Researcher: The target is the FKBP-type PPIase domain of FK506-binding protein 2 from Podospora anserina.

Target sequence: GDKINVHYKGTLKSNGEKFDSSYDRQSPFSFKLGAGMVIKGWDEGLVDMCIGEKRTLTIGPSYGYGDRNVGPIPAGSTLVFETELVGIE

Starting minibinder: QYHLSPSEAKEIIKRALSYPKRKGVKLSSHQWYQIELIKMELEKRGKTPDELSKKDLEEIGKMIEEMAEVNSDFKDMLEDIMKEMSQ

Backbone model:
């Protein structure tokens, strides 16, 4: 239930192509953990992170965007997110 | 805190769905996901935005308010949309 601040870089496992990075925007992403407003792999994978911890998540499609094309992310993609917890609100 | 009327909710839905093409900016993966959640809500109801009832708009409007409260990337997009609507 905490609102956390996370830096991240997301790539497609299939080809290593970057689809998103908060570092490129020089601003961490903030969200309420466990609220169902990010993909399931994030809500479950970022539980119990400590400030300053880095964690790499490899997220299959059922915990990611599923069988839907979502912007630059093809249906059925496995995602790799390199994350860093930078704050808790 | 947001309190969206049905007419505001309808306009926000329309602008959110067109946002990537209309603005020509790179969206975060989180903004893309939130747009997709709105699309999925329309698909669930089997309706276009113009077909949404007052009750549908109240329910989706509440979902949009919650999204903005808990997701900073969506909040940024919503505020940009609301600024457009006020011009």
């Amino acid at each position: 239930g905490d609102k956390i601040n996370v830096h991240y870089k997301g790539t497609l496992k299939s080809n290593g192509e970057k689809f998103d990075s908060s570092y490129d925007r020089q601003s961490p992403f903030s969200f309420k953990l466990g609220a169902g407003m990010v993909i399931k792999g994030w809500d479950e994978g970022l539980v119990d992170m400590c400030i300053g911890e880095k964690r790499t998540l490899t997220i299959g499609p059922s915990y990611g965007y599923g069988d839907r094309n979502v912007g630059p992310i093809p249906a059925g993609s496995t995602l790799v997110f390199e994350t860093e917890l930078v704050g808790i609100e | 805190q947001y309190h969206l009327s049905p007419s505001e909710a309808k306009e926000i839905i329309k602008r959110a769905l067109s946002y990537p093409k209309r603005k020509g900016v790179k969206l975060s993966s989180h903004q893309w996901y939130q747009i997709e959640l709105i699309k999925m809500e329309l698909e669930k109801r089997g309706k276009t935005p113009d077909e949404l009832s007052k009750k549908d708009l109240e329910e989706i409007g509440k979902m949009i308010e919650e999204m903005a409260e808990v997701n900073s990337d969506f909040k940024d997009m919503l505020e940009d949309i609301m600024k457009e609507m006020s011009q």

Modeller: All structures and binding effects here are computed, not measured.

Researcher: Assess whether K26S+Y33F+Q34H damages binding to the target.

Modeller: It doesn't; predicted binding is stable, so the starting design remains the template, the best design so far. Binder Phe33 rests against target Met37, Val38, Ile39 and Tyr65 just as tyrosine does, suggesting the hydroxyl is dispensable. Binder His34 keeps glutamine's hydrogen bond to the target Met37 backbone. The binder loses Lys26's glancing contact with target Phe19 and Asp73's salt bridge to target Arg25.

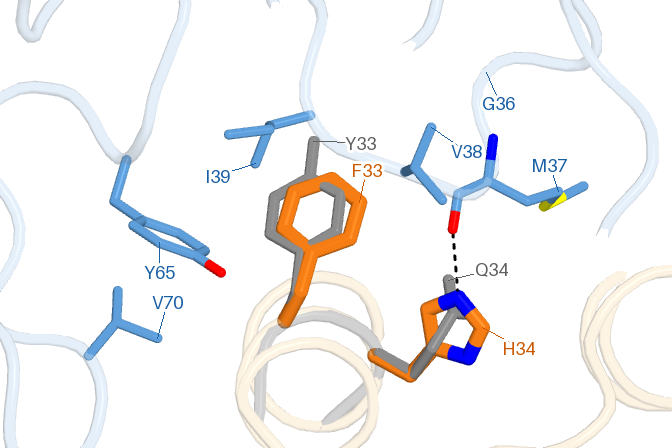
Y33F+Q34H beside target Met37, Val38, Ile39 and Tyr65, with old side chains gray, new ones orange and target residues blue. Only one of the repeated predictions is pictured each time, with dashes for its possible hydrogen bonds; the text counts only contacts that most of the models share.

Researcher: Which direction does binding move with W32Y?

Modeller: Nowhere; the prediction stays flat, and the template stands. On the binder's second helix, either ring lies against target Gly71 and Pro72, so a smaller aromatic seems sufficient. The salt bridge to target Arg25 again disappears without an evident cost.

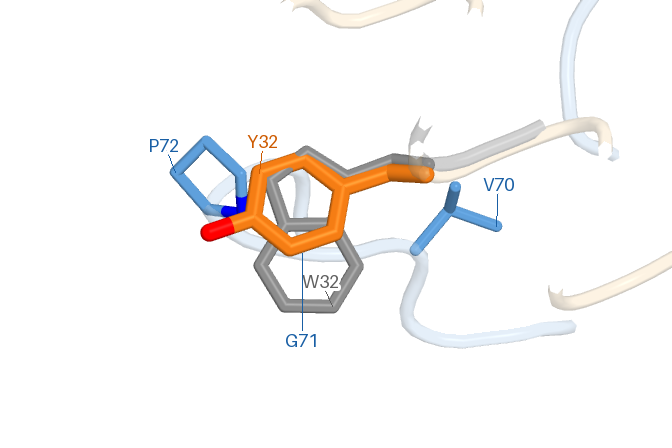
W32Y beside target Val70, Gly71 and Pro72.

Researcher: Does the E36W variant bind more tightly or more loosely than the template?

Modeller: Neither; it is predicted to bind about as well and is not kept. Binder Glu36 lies against target Arg68 and Val70 and pairs with the arginine's charge, whereas tryptophan only grazes both. That salt bridge appears not to be essential.

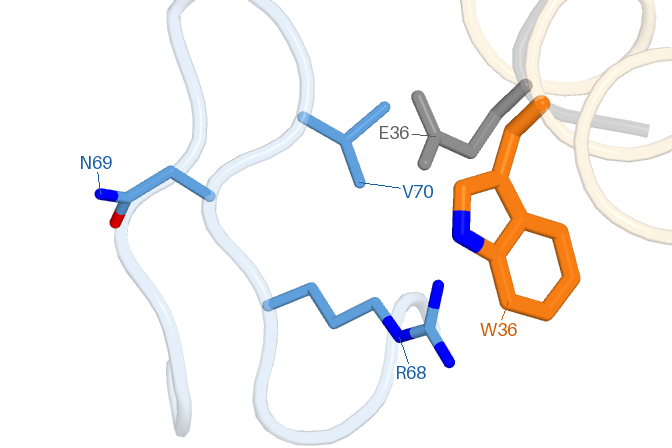
E36W near target Arg68, Asn69 and Val70.

Researcher: True or false: W32E+Q34F+E36Q makes this a weaker binder.

Modeller: True, it is predicted to become weaker, so the template stays. Binder Glu32 contacts target Val70 and Gly71 but loses Pro72. The binder's Phe34 has no lasting contact to replace the bond to target Met37, and its Gln36 meets target Arg68 without a salt bridge. A carboxylate may suit the proline patch poorly, though no single change can be blamed. New hydrogen bonds to the target backbone at Phe19 and Val38 do not compensate.

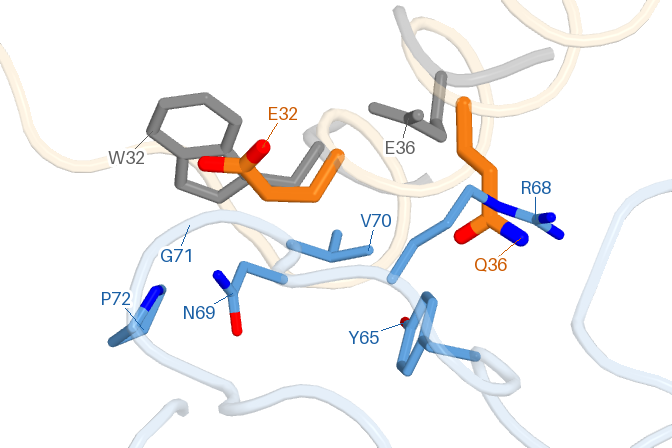
W32E+E36Q with target Arg68, Val70, Gly71 and Pro72.

Researcher: Does H30D+E36M+V70L strengthen or weaken the complex?

Modeller: It does neither in the predictions, and is not adopted. Binder His30 sits among target Tyr8, Phe29 and Trp42, while aspartate reaches only Phe29. Binder Met36 preserves the packing against target Arg68 and Val70 without the charge. On the third helix, binder Leu70 keeps valine's contacts with target Lys32 and Met37. Binder Trp32 gains contact with target Val70, perhaps offsetting the losses, which include the bridge to target Arg25.

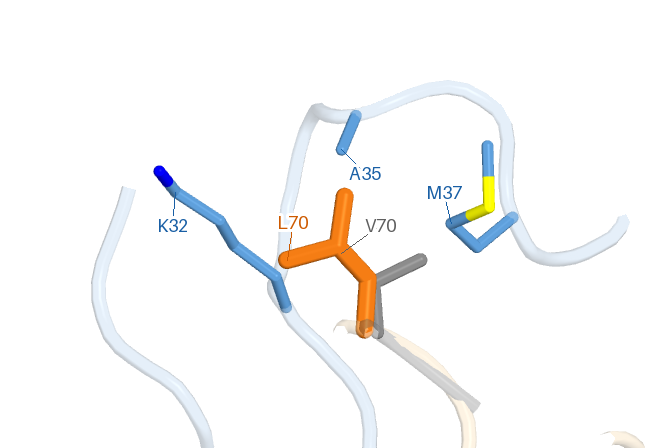
Binder change V70L beside target Lys32, Ala35 and Met37.

Researcher: Does S29H+E36V+M67L make this a better binder?

Modeller: No, a far worse one by prediction, so the template holds. Binder Ser29, on the second helix, hydrogen-bonds to target Asp20 through both side chain and backbone. Histidine loses the side-chain bond while reaching target Ile39, Tyr65 and Phe81. Binder Leu67 settles against target Met37, but target Arg68 loses both its salt bridge to binder position 36 and its packing with binder Met40. The added contacts may not repay the lost polar ones, though the changes cannot be separated.

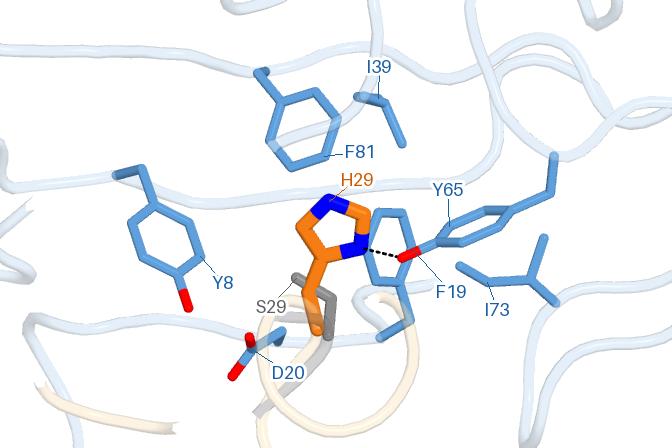
S29H among target Phe19, Asp20, Ile39, Tyr65 and Phe81.

Researcher: Assess whether E66K damages binding.

Modeller: It doesn't; predicted binding improves, and this variant becomes the template. Both glutamate and lysine at this third-helix position lean on target Met37, and binder Val70 now also reaches target Ala35. Lysine's longer hydrocarbon stretch may seat the helix better on this nonpolar patch, but the contacts show no clear role for the charge reversal.

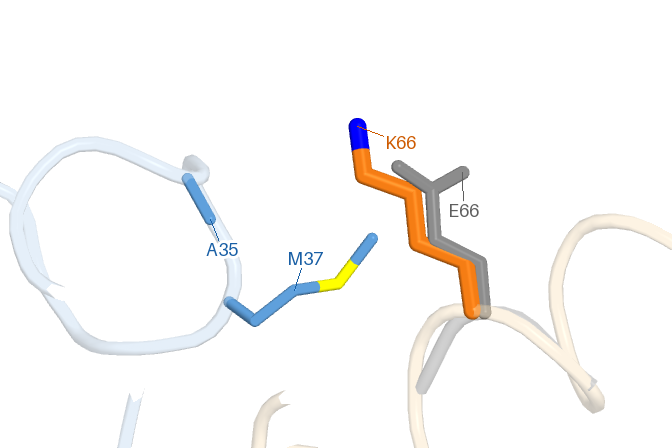
E66K near target Ala35 and Met37.

Researcher: Which direction does binding move with Q34Y+E36D+E43R?

Modeller: Steeply downward in the predictions, so the variant is dropped. Binder Tyr34 retains the bond to the target Met37 backbone, and binder Asp36 still pairs with target Arg68. At binder position 43, however, a salt bridge to that arginine gives way to a nearby positive charge. Repulsion is a plausible contributor, and the contact with target Ala35 also goes.

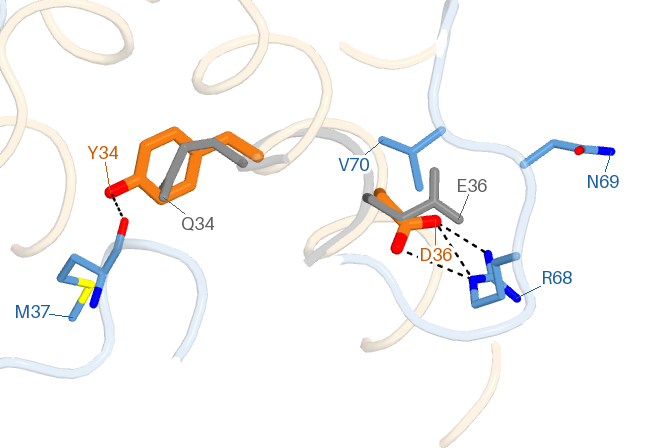
Q34Y+E36D with target Met37, Arg68 and Val70.

Researcher: Does the S28A variant bind more tightly or more loosely than the template?

Modeller: Far more loosely, as modelled, so serine stays. Either residue in this binder loop only brushes target Tyr8, Asp20 and Arg25, so direct contacts don't explain the drop. Elsewhere, binder Asn71 loses its hydrogen bond to the target Met37 backbone. Serine often caps the start of a helix and might steady the second helix here, but that is an inference.

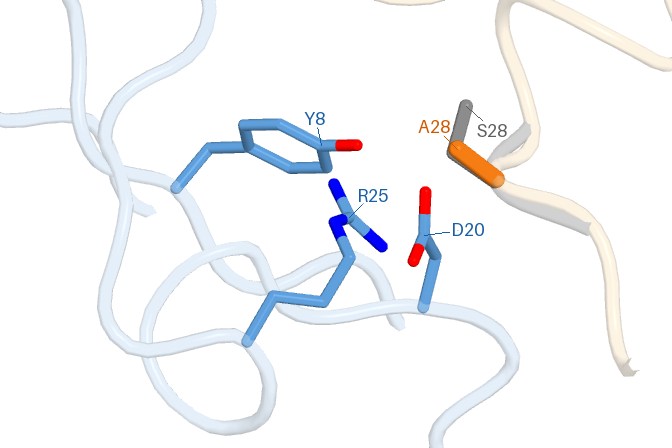
S28A near target Tyr8, Asp20 and Arg25.

Researcher: True or false: the binder change V70S weakens binding.

Modeller: False; predicted binding barely shifts, and the template is unchanged. Serine gives up packing against target Lys32 and Ala35, but still touches target Met37 and keeps the backbone-to-backbone hydrogen bond with Lys32. A nonpolar side chain seems unnecessary here.

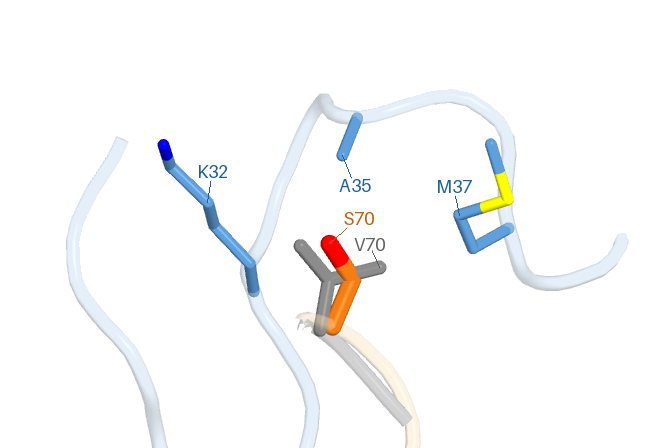
Binder change V70S beside target Lys32, Ala35 and Met37.

Researcher: Does W32A+N71M+D73F strengthen or weaken the complex?

Modeller: It greatly weakens the modelled complex and is discarded. Binder Ala32 touches target Val70 instead of Gly71 and Pro72. In the loop after the third helix, binder Met71 lies against target Met37 but cannot reproduce asparagine's hydrogen bond. On the fourth helix, binder Phe73 replaces the salt bridge to target Arg25 with simple packing. Both the missing ring at binder position 32 and the lost polar bonds could contribute.

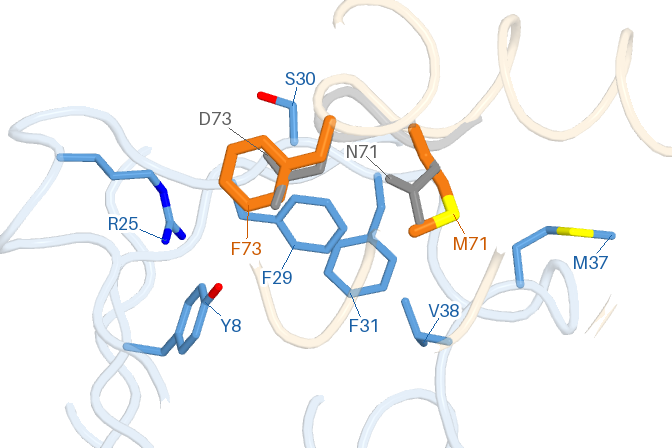
N71M+D73F with target Arg25, Phe29 and Met37.

Researcher: Does Y33Q make this a better binder?

Modeller: No, it is predicted to be worse, so tyrosine stays. Glutamine keeps contact with target Tyr65 but loses Met37, Val38 and Ile39. Since phenylalanine preserves all of these, the likely need is a broad nonpolar ring against this hydrophobic surface.

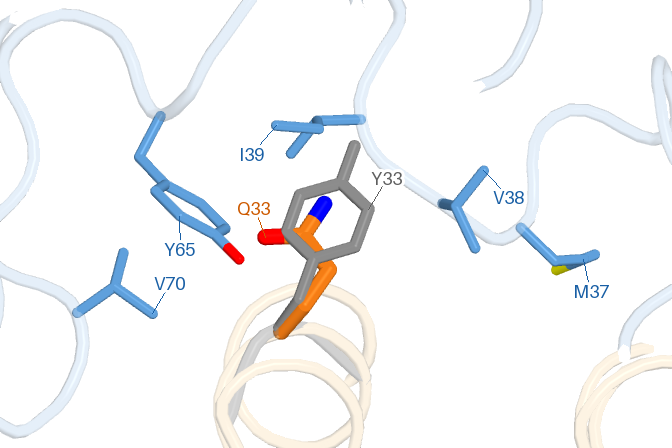
Y33Q beside target Met37, Val38, Ile39 and Tyr65.

Researcher: Assess whether K39Q damages binding.

Modeller: It does; predicted binding suffers, and lysine stays. Both residues at this second-helix position only skim target Arg68, and binder Ser29 gains a backbone hydrogen bond to target Tyr65. Removing a positive charge near arginine might seem helpful, and the contacts leave the loss unexplained.

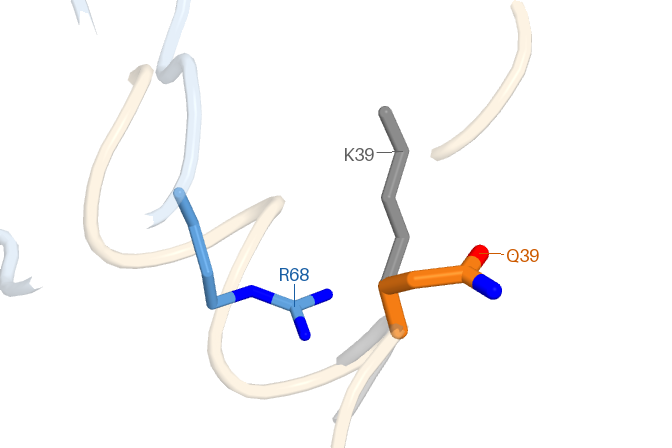
K39Q near target Arg68.

Researcher: Which direction does binding move with Q34R+E36N+K66R?

Modeller: Far downward, as computed, so the template stands. Binder Arg34 keeps the bond to the target Met37 backbone, while binder Asn36 swaps the salt bridge to target Arg68 for a hydrogen bond. Binder Arg66 loses lysine's hold on target Met37, and contacts with target Lys3 and Ala35 vanish. The third helix may be less well seated, though which change is responsible is unclear.

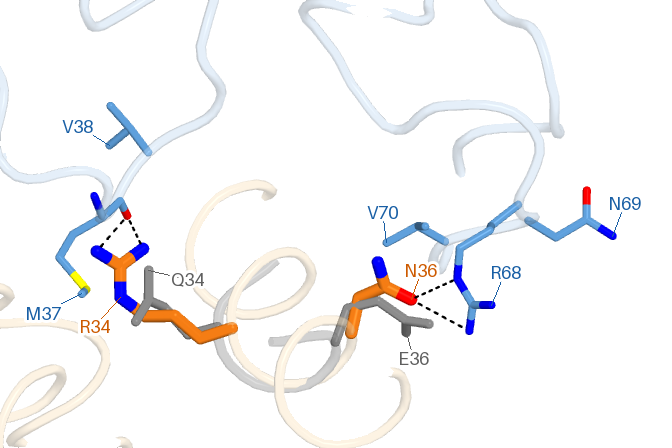
Q34R+E36N with target Met37, Arg68 and Val70.

Researcher: Does the W32M+M67Y+D73L variant bind more tightly or more loosely than the template?

Modeller: More loosely in the predictions, and it is set aside. Binder Met32 still covers target Gly71 and Pro72, and binder Tyr67 still meets target Met37. Binder Leu73 loses the salt bridge to target Arg25, and the target Ala35 contact disappears. Other variants lose each of those without harm, so the fit of the new side chains may matter too.

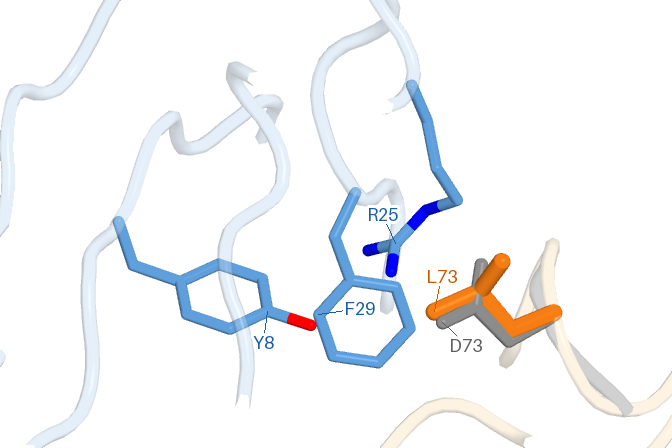
D73L beside target Tyr8, Arg25 and Phe29.

Researcher: Does the binder change V70N strengthen or weaken the complex?

Modeller: It strengthens the predicted complex and joins E66K in the template. Asparagine keeps the backbone bond to target Lys32 and, unlike serine, also packs against that residue. The target Ala35 contact goes, binder Asn71 replaces binder Met67 in packing against target Met37, and binder Ser29 gains a backbone bond to target Tyr65. A subtle reseating may explain the gain, although that last bond also appears in variants predicted to be weaker.

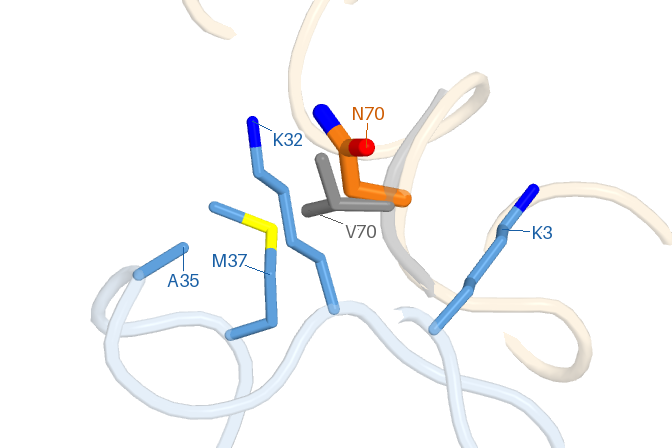
Binder change V70N with target Lys3, Lys32, Ala35 and Met37.

Researcher: Does S29Q make this a better binder?

Modeller: No, predicted binding is about the same, so serine stays. Glutamine trades the side-chain hydrogen bond to target Asp20 for one to target Tyr65, reaches target Phe81 and retains the backbone bonds. A longer polar residue apparently fits without adding anything overall.

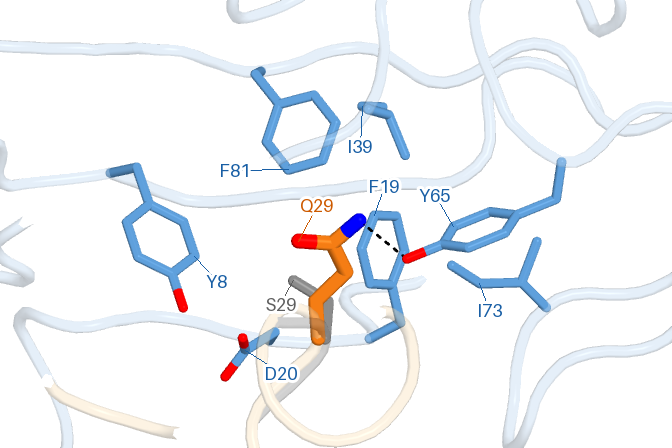
S29Q among target Phe19, Asp20, Tyr65 and Phe81.

Researcher: Assess whether W32Y+Q34L+K75E damages binding.

Modeller: It doesn't; predicted binding improves, and all three changes enter the template. Binder Tyr32 covers target Val70 as well as Gly71 and Pro72. Binder Leu34 exchanges a hydrogen bond for nonpolar packing against target Met37, which binder Met67 also rejoins. Binder position 75, on the fourth helix, has no lasting target contact before or after. Better hydrophobic coverage is a plausible reason, but W32Y alone is neutral on the starting design, and neither other change is isolated.

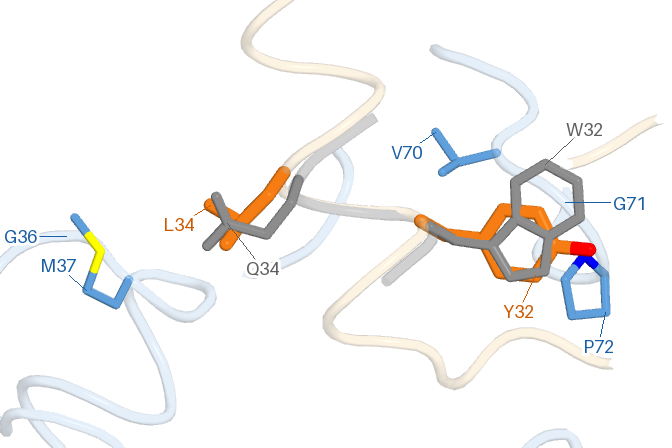
W32Y+Q34L with target Met37, Val70, Gly71 and Pro72.

Researcher: Which design is best overall?

Modeller: The one carrying W32Y+Q34L+E66K+V70N+K75E. It is predicted to bind far better than the start, with a confidently modelled interface.

Final sequence: QYHLSPSEAKEIIKRALSYPKRKGVKLSSHQYYLIELIKMELEKRGKTPDELSKKDLEEIGKMIEKMAENNSDFEDMLEDIMKEMSQ

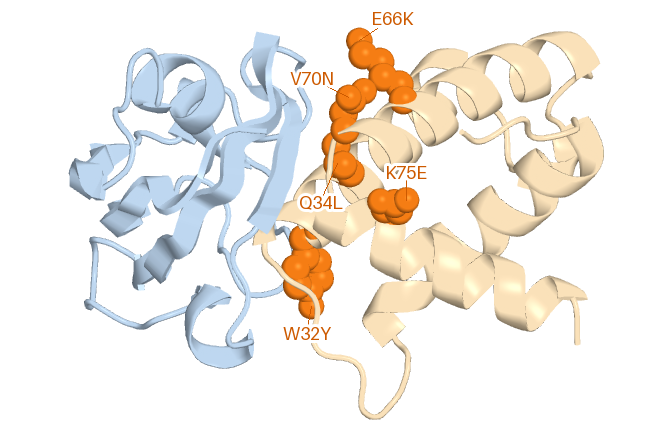
The final complex, with the target pale blue, the binder pale orange and side chains that differ from the start as orange spheres.

Researcher: What does this target want from a binder?

Modeller: The predictions favor an aromatic ring at binder position 33 against target Met37, Val38, Ile39 and Tyr65, and another at binder position 32 over target Gly71 and Pro72. They favor surrounding target Met37 with the binder's Leu34, Lys66, Met67 and Asn70, with the lysine and asparagine each supported by a single change.

Around that patch, the favored design hydrogen-bonds binder positions 70 to 72 to the target backbone. It also places polar binder Ser29 and His30 against target Asp20 and Tyr8, and acidic binder Glu36, Glu43 and Asp73 opposite target Arg68 and Arg25. Binder position 36 tolerates tryptophan and, in combination, methionine.

The predictions argue against S28A, Y33Q and K39Q, even though binder Ser28 and Lys39 hardly touch the target. Less certainly, because the changes come in groups, they disfavor a positive charge at binder position 43, losing the ring at 32, and hydrophobic replacements at 71 and 73.